Engineer: The target is a DUF6497 family protein from an unclassified Roseovarius, and its sequence, which may be one domain of the whole, is: MTCRAAYLRALLAACLLSDPVSSAMAAEEAPIALPSGLEAHLQETISDQPGSGLVYRFRFVAPAFTGQEDFEAQTADLEHLCNDYALPRIPKLGPKPDRIVISLADQSSEFGRFDPDVMQIFETFSLQSGTCILELF
The binder is an 88-residue minibinder, and the parent sequence at the start is: QNSALIQEIIRKFLEEFEEEFEEALEEAEEEEDDGGIEYSEKDFEDRQRSFMKEVNKLGPSKKEKIIAKNLFQKEMQKKMKEVLKKKQ

Predicted structure:
Amino acid sequence: MTCRAAYLRALLAACLLSDPVSSAMAAEEAPIALPSGLEAHLQETISDQPGSGLVYRFRFVAPAFTGQEDFEAQTADLEHLCNDYALPRIPKLGPKPDRIVISLADQSSEFGRFDPDVMQIFETFSLQSGTCILELF
Amino acid sequence: QNSALIQEIIRKFLEEFEEEFEEALEEAEEEEDDGGIEYSEKDFEDRQRSFMKEVNKLGPSKKEKIIAKNLFQKEMQKKMKEVLKKKQ
Repeated sequence: MTCRAAYLRALLAACLLSDPVSSAMAAEEAPIALPSGLEAHLQETISDQPGSGLVYRFRFVAPAFTGQEDFEAQTADLEHLCNDYALPRIPKLGPKPDRIVISLADQSSEFGRFDPDVMQIFETFSLQSGTCILELF
Repeated sequence: QNSALIQEIIRKFLEEFEEEFEEALEEAEEEEDDGGIEYSEKDFEDRQRSFMKEVNKLGPSKKEKIIAKNLFQKEMQKKMKEVLKKKQ
């Protein structure tokens, strides 16, 4: 097993090769001014097909987000992200989804796991006439 | 008034959720794979849908719906933090 340990040390050089990928990821982190005055950046986009159809999830981070903002202001921020950020990017992701989920958190987090140190909100939108419509059920 | 009724619905849903969440955590701990529990946006979607169906029976305004939806999400996350803190 010693040969694999030696090759693991060589992976430090491979970390340098990941910098070009990081450059592409950095372009995805351009700041977005929200109606509330918060600044957000995209953490990741997830394509998910649960039993209810195709969903695109856009996960954003705003370090100044506290979760104590007025609920209408929070909703307006997420509506802005859906309409002005997510919708224009749908053609690059693939087919038209049944739903778009927008999340906003105070720090990056792993999708699919609850992190008690992360403050996060989210809203689900349907698409009607090229516009994001908040689902209130 | 809908505000008091909405908070009562929240209380009932939080009680049921707390029991289910504690059971799920105990099962994950016994399997040594707590990474298999998904308590994120996906877990909230179905629960929030069920909660809003009950709220809608009250005939709420759009503003009341927005408040109820967001308050439920906030209270659910608060409860999850409390349960995880007690398990540590």
Where on the target does it sit, and how do we know?

Analyst: We know it only as a prediction: the structures and the binding outcomes here all come from computation, and no assay has measured any of them. In the model, two binder helices and the loop before them cover a patch of the target. The loop, around S40, touches target G112. Helix 2 places E41 in a salt bridge with target R59 and E45 in one with target R57, while F44 lies against F122 and R49 and M52 against F137. Helix 3 runs past target L136 and F71, pairs K69 with E123, and ends with M80, K81 and L84 around F114.

Engineer: How does F44→E look for binding? F44 is on helix 2, with its ring against target F122.

Analyst: Unremarkable; predicted binding is about unchanged, and the parent sequence keeps F44. E44 still touches F122, and S40 gains a contact with target F111. Trading an aromatic ring for a charge costs nothing visible, so this contact probably contributes little.

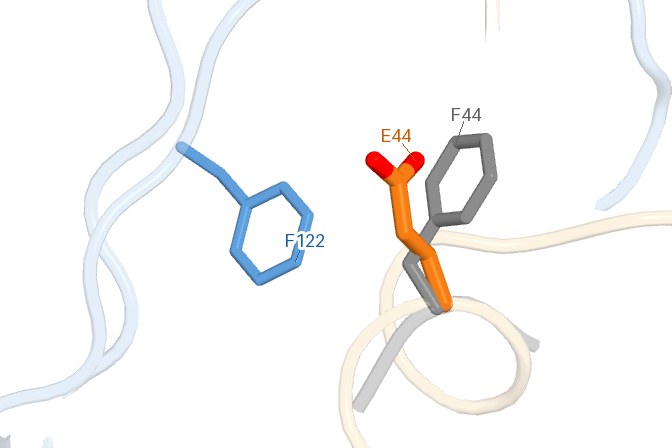
Close-up of F44→E, with the old side chain in gray, the new one in orange and target residue F122 in blue. Throughout, dashed lines are the polar contacts of just the one model drawn; the discussion ignores those that don't recur across predictions.

Engineer: Is K42→R a neutral change as far as binding goes? K42, also on helix 2, comes only loosely near target D48 and R57.

Analyst: Yes, neutral by prediction, so K42 stays. R42 forms a salt bridge with target D48 and rests against P50 and F111, but it also brings a positive charge close to R57, which is positive too. The attraction and the repulsion may offset each other.

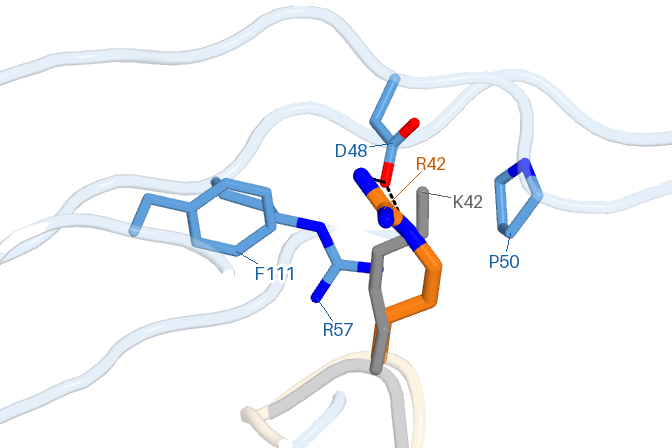
Close-up of K42→R, with target residues D48, P50, R57 and F111.

Engineer: Would you expect M80→Y to destabilise the binder–target complex? M80 is on helix 3, against target F114.

Analyst: No, the modelled stability likely stays the same, and M80 is retained. Y80 hydrogen-bonds to the backbone of F114 and touches both F114 and P116. Elsewhere, Y39 and E41 gain contacts with F114, and E41 a backbone hydrogen bond with G112, but E41 loses its salt bridge with target R59, and K81 and L84 lose their contacts with F114. The gains and losses plausibly cancel.

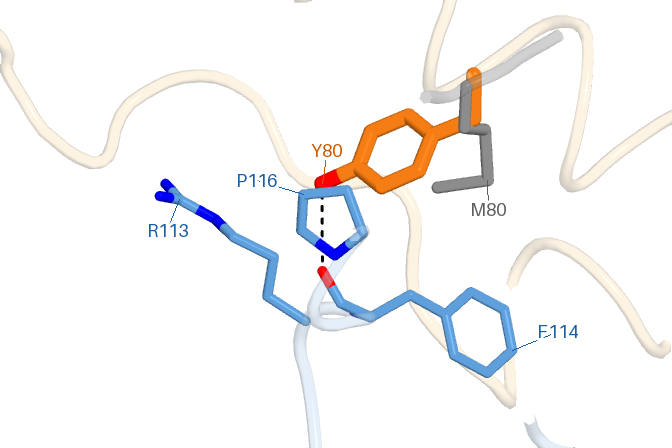
Close-up of M80→Y, with target residues R113, F114 and P116.

Engineer: Is R49→M a gain-of-affinity substitution? R49 is on helix 2, alongside target F137.

Analyst: No, predicted affinity is about unchanged, and the parent sequence keeps R49. M49 touches F137 just as the arginine does, and N56 adds a hydrogen bond to the backbone of target L136. Both side chains are long enough to cover the phenylalanine, which may be why the swap makes little difference.

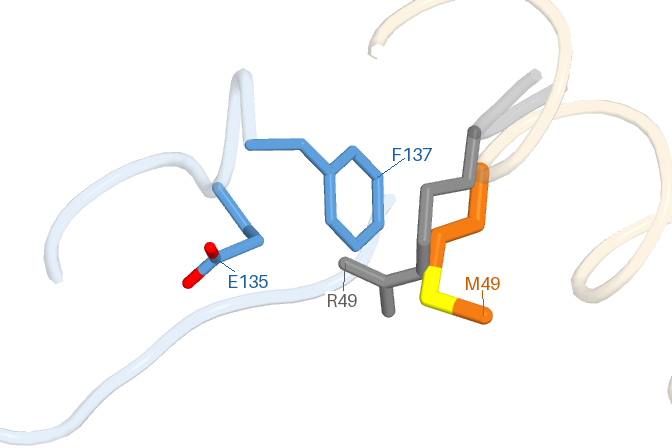
Close-up of R49→M, with target residues E135 and F137.

Engineer: Pick the right word for the K62→N variant's binding: stronger or weaker? K62 is at the start of helix 3, touching target L136.

Analyst: Neither; the two are predicted to be about equal, and K62 remains. N62 is shorter and uncharged but still reaches L136, while the neighbouring K63 picks up a salt bridge with target E72. The lysine's charge has no partner in the model, so losing it is probably cheap.

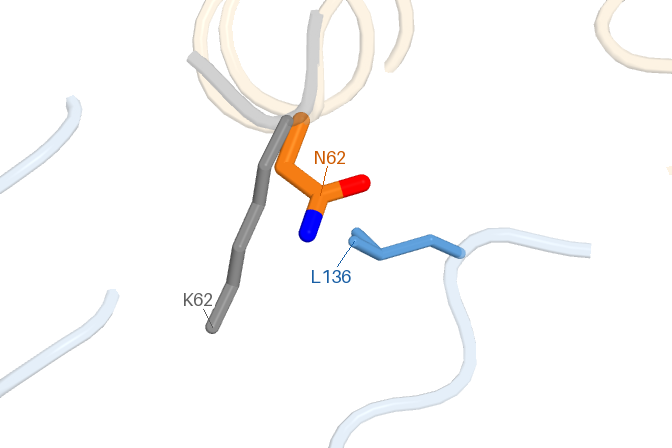
Close-up of K62→N, with target residue L136.

Engineer: How does I37→L look for binding? I37 is in the loop ahead of helix 2, only distantly near target G112 and R113.

Analyst: No real change is predicted, and I37 stays. L37 is just as remote, with F114 now also at the edge of its reach. The two side chains are equally greasy and the same size, so little difference is to be expected.

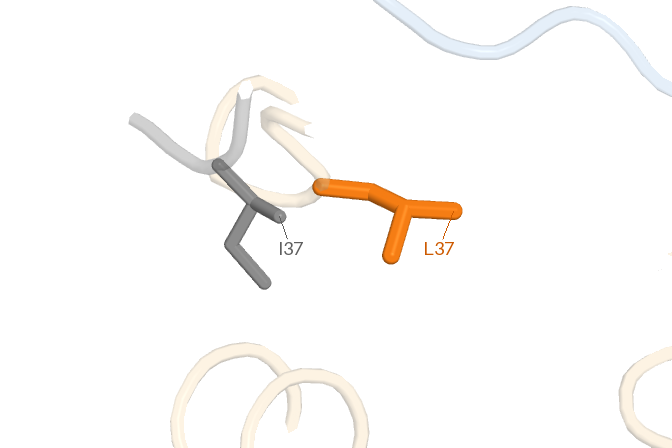
Close-up of I37→L, where no target residue is close enough to be drawn.

Engineer: Is K62→Y a neutral change as far as binding goes? This is the lysine that touches target L136.

Analyst: Yes, it is predicted to be neutral, and K62 is kept again. Y62 holds the contact with L136, and N56 gains a hydrogen bond to that residue's backbone, but L71 loses its contact with target F71. Small or aromatic, a side chain here seems to do much the same job, which suggests an undemanding position.

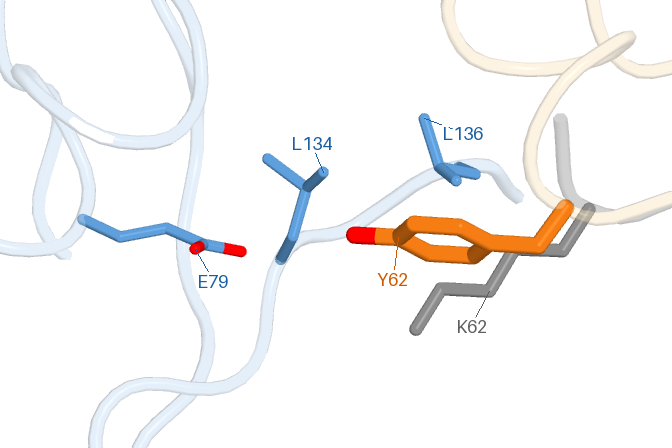
Close-up of K62→Y, with target residues E79, L134 and L136.

Engineer: Would you expect K65→L to destabilise the binder–target complex? K65 is one turn further along helix 3, also against target L136.

Analyst: No, stability is predicted to stay about the same, and K65 remains. L65 still meets L136, now joined by M52, and Q48 reaches F122. Against that, R49 loses F137, L71 loses F71, and N56 moves its hydrogen bond from the backbone of F137 to that of L136. A greasy side chain suits a leucine, but the losses nearby may use up any benefit.

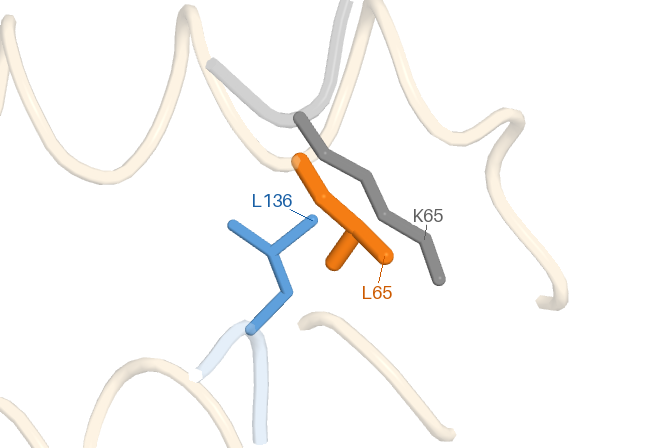
Close-up of K65→L, with target residue L136.

Engineer: Is S40→T a gain-of-affinity substitution? S40 is in the loop, touching target G112.

Analyst: No, predicted affinity holds level, and S40 stays. T40 makes the same contact with G112. The replacement adds only a methyl group, and in the model that group finds nothing new to touch.

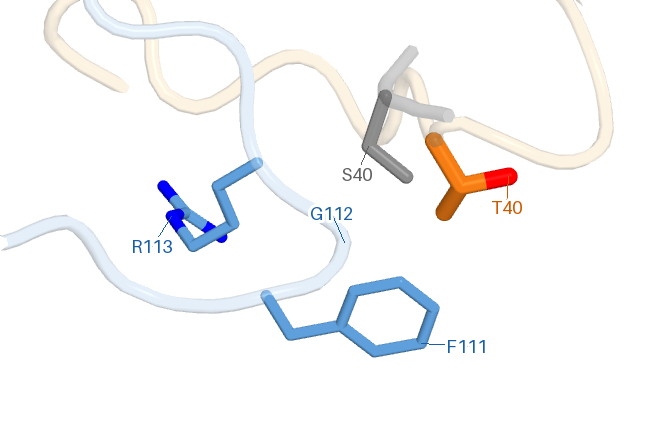
Close-up of S40→T, with target residues F111, G112 and R113.

Engineer: Pick the right word for the E45→Y variant's binding: stronger or weaker? E45 is on helix 2, in a salt bridge with target R57 and in contact with F122.

Analyst: Stronger, by prediction, so Y45 is carried forward and the parent sequence now contains it. Y45 lies against target R99, T124, E135 and F137 and hydrogen-bonds to E135. E41 gives up R59 and takes over the salt bridge with R57. Q48 also gains F137 and K63 gains E72, while Q73 loses I121. A likely reason is that the large aromatic side chain covers more of the target, while R57 still has an acidic partner.

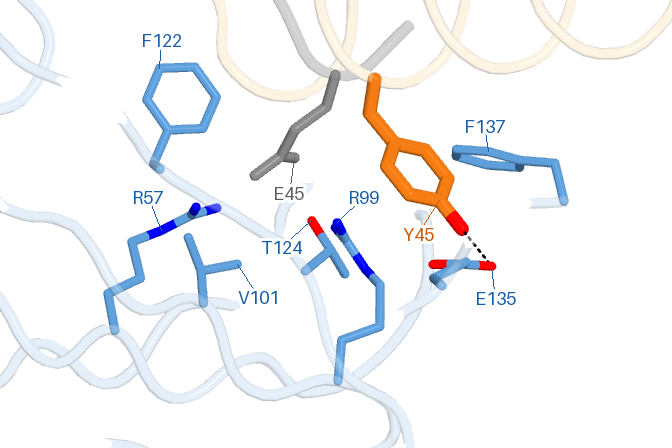
Close-up of E45→Y, with target residues R57, R99, V101, F122, T124, E135 and F137.

Engineer: How does M80→A look for binding in the new parent sequence? M80 still rests against target F114.

Analyst: Unremarkable, with predicted binding about unchanged, so M80 stays. A80 keeps some contact with F114. F21 now touches F114 too, D33 forms a salt bridge with target R113, and the backbone of G36 hydrogen-bonds to R113. In exchange, K63 loses E72, N70 its hydrogen bond with E123, and Q77 its contact with F114. New contacts nearby may make up for the smaller side chain.

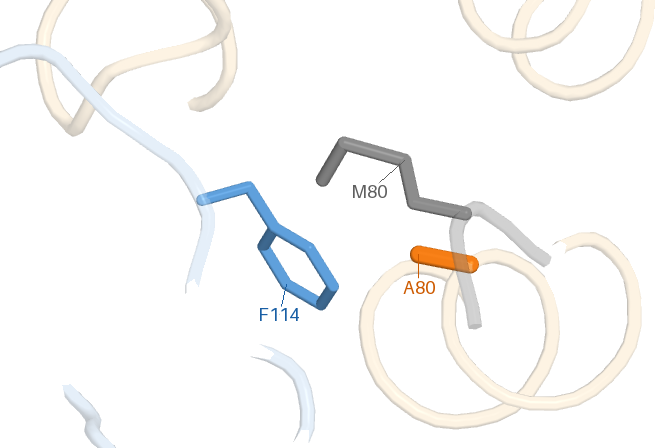
Close-up of M80→A, with target residue F114.

Engineer: Is Y39→R a neutral change as far as binding goes? Y39 is in the loop, sharing a backbone-to-backbone hydrogen bond with target G112 and touching R113 and F114.

Analyst: Yes, neutral as predicted, and Y39 is kept. R39 retains the backbone hydrogen bond but loses the contacts with R113 and F114. E41 regains a salt bridge with R59 and touches F122, while I37 loses a backbone hydrogen bond with F114, Q48 loses F137 and I67 loses F71. The tyrosine ring probably adds little to binding here.

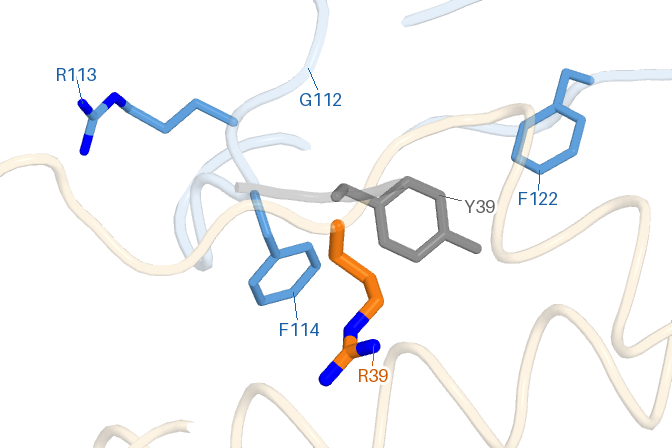
Close-up of Y39→R, with target residues G112, R113, F114 and F122.

Engineer: Would you expect Y39→N to destabilise the binder–target complex? It takes away the same tyrosine, with its G112 hydrogen bond and its contacts with R113 and F114.

Analyst: No, the complex is predicted to be about as stable as before, and Y39 stays. N39 is left only near G112, without the backbone hydrogen bond. E41 gains F122, but Y45 loses both its hydrogen bond and its contact with E135, and K63 loses E72. The contacts alone, mostly losses, would suggest something worse, and they don't explain why the prediction holds level.

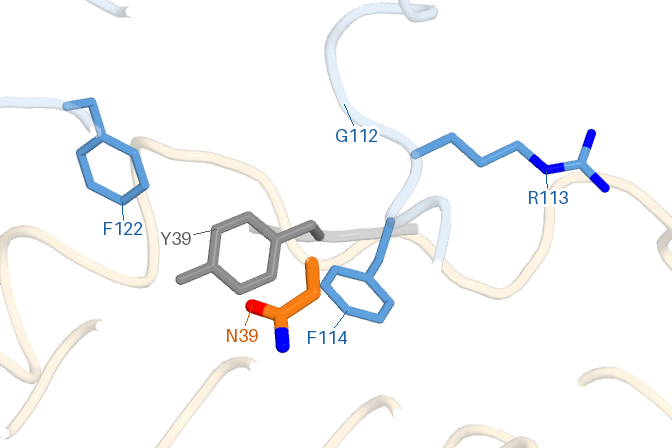
Close-up of Y39→N, with target residues G112, R113, F114 and F122.

Engineer: Is F44→M a gain-of-affinity substitution? F44 is still against target F122.

Analyst: No, predicted affinity is about the same, and F44 remains. M44 keeps the F122 contact, and Q48 loses F137. One nonpolar side chain replaces another, so a level result is unsurprising.

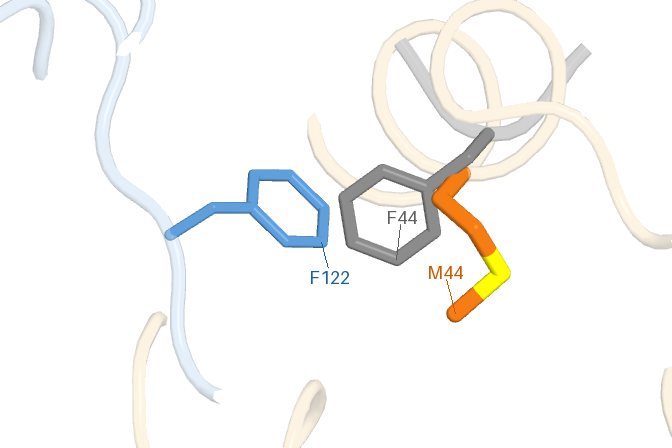
Close-up of F44→M, with target residue F122.

Engineer: Pick the right word for the I37→L variant's binding, this time in the parent sequence with Y45: stronger or weaker? I37 now shares a backbone-to-backbone hydrogen bond with target F114.

Analyst: Neither; binding is predicted to be about equal, and I37 stays. L37 keeps that hydrogen bond, which belongs to the backbone and so needn't depend on the side chain. E41 gains F122, while Q48 loses F137 and I67 loses F71.

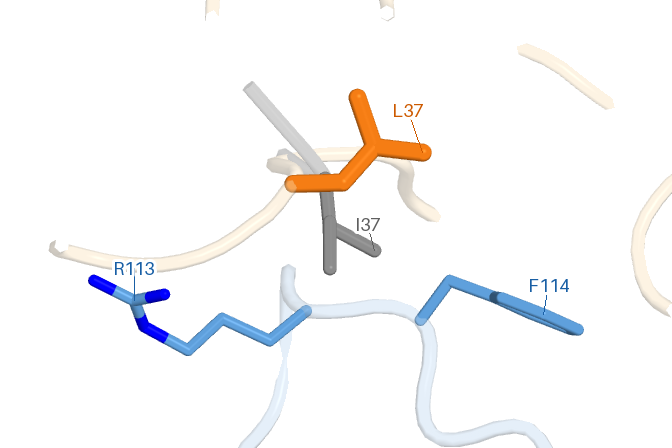
Close-up of I37→L in the Y45 parent, with target residues R113 and F114.

Engineer: How does Y39→F look for binding? It removes only the hydroxyl from the tyrosine that bonds to G112 through its backbone and touches R113 and F114.

Analyst: Predicted binding is essentially unchanged, and Y39 is kept. F39 holds the backbone hydrogen bond but no longer touches R113 or F114. Q48 loses F137, and N70 loses a hydrogen bond with target T75. The hydroxyl has no hydrogen bond to the target in the model, so its loss should matter little.

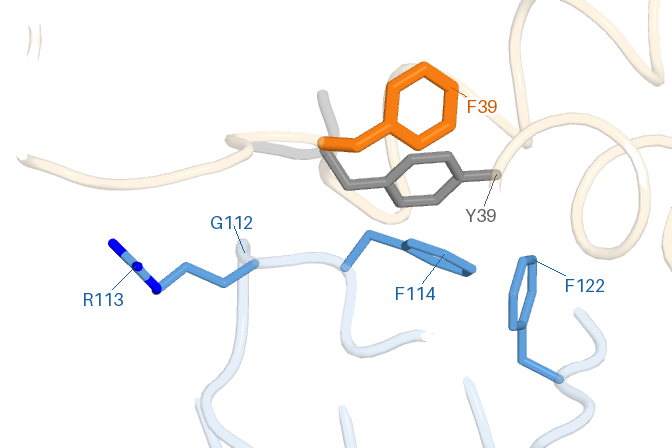
Close-up of Y39→F, with target residues G112, R113, F114 and F122.

Engineer: Is F44→W a neutral change as far as binding goes? It puts a larger aromatic where F44 meets target F122.

Analyst: Yes, a neutral result is predicted, and F44 stays. W44 still touches F122, and D33 gains a salt bridge with R113, but Y45 loses its hydrogen bond and contact with E135. The extra size seems to win no further contact of its own.

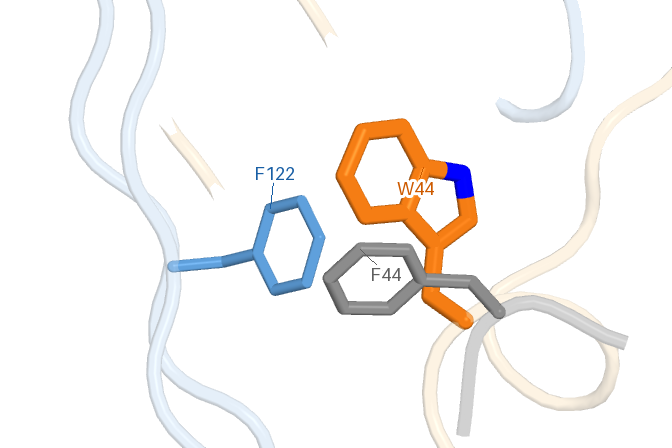
Close-up of F44→W, with target residue F122.

Engineer: Would you expect K42→E to destabilise the binder–target complex? In this parent sequence K42 rests against target P50.

Analyst: No, the complex is predicted to be more stable, so E42 is carried forward alongside Y45. E42 keeps P50 and forms salt bridges with both R57 and R99. E41 gains F122, while Y45 loses its contact with E135. The likely reason is charge: a negative side chain now sits where the target is positive.

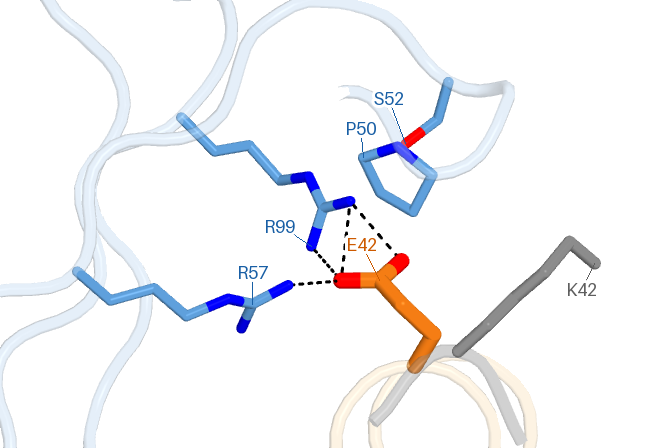
Close-up of K42→E, with target residues P50, S52, R57 and R99.

Engineer: Which sequence is the best overall, then?

Analyst: The one with K42→E/E45→Y. It is predicted to bind far better than the starting design, and its modelled interface is confident, though whether it binds in reality is unknown. The best design is: QNSALIQEIIRKFLEEFEEEFEEALEEAEEEEDDGGIEYSEEDFYDRQRSFMKEVNKLGPSKKEKIIAKNLFQKEMQKKMKEVLKKKQ

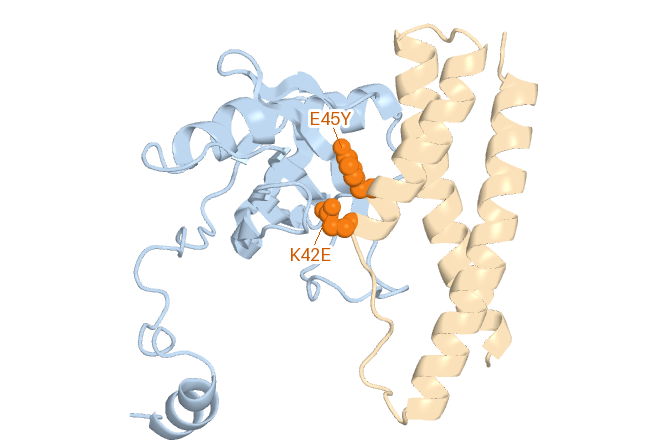
The whole final complex, with the target in pale blue, the binder in pale orange and the side chains that differ from the start as orange spheres.

Engineer: What does this target want from a binder?

Analyst: The predictions favor helix 2 most clearly. At position 45 they prefer a large aromatic, tyrosine, which lies against R99, T124 and F137, over a glutamate paired with R57. At position 42 they prefer an acid that can reach R57 and R99. Arginine there is only neutral, though it was tried before Y45 was in place, and glutamate was tried only after, so its benefit without Y45 is unknown. E41, itself never replaced, also pairs with R57 in the final model.

Other positions touch the target but look tolerant. Position 44 accepts an acid, methionine or tryptophan against F122. Position 39 accepts arginine, asparagine or phenylalanine, and position 80 accepts tyrosine or alanine beside F114. Positions 62 and 65 need no lysine to touch L136, and R49 can give way to methionine beside F137. In the loop, I37→L and S40→T also change little.

K69, which pairs with E123, and the helix 3 residues around F71 were never replaced, so keeping them is cautious rather than proven.

As for what to avoid, no replacement here is predicted to weaken binding, so the evidence is thin. Charge suggests not adding positive side chains near R57 and R99. The predictions also warn against counting contacts: many replacements gain a salt bridge or hydrogen bond and end up level, often with losses elsewhere. What they favor is filling the space beside R99, T124 and F137 with an aromatic, and answering the arginines with acids.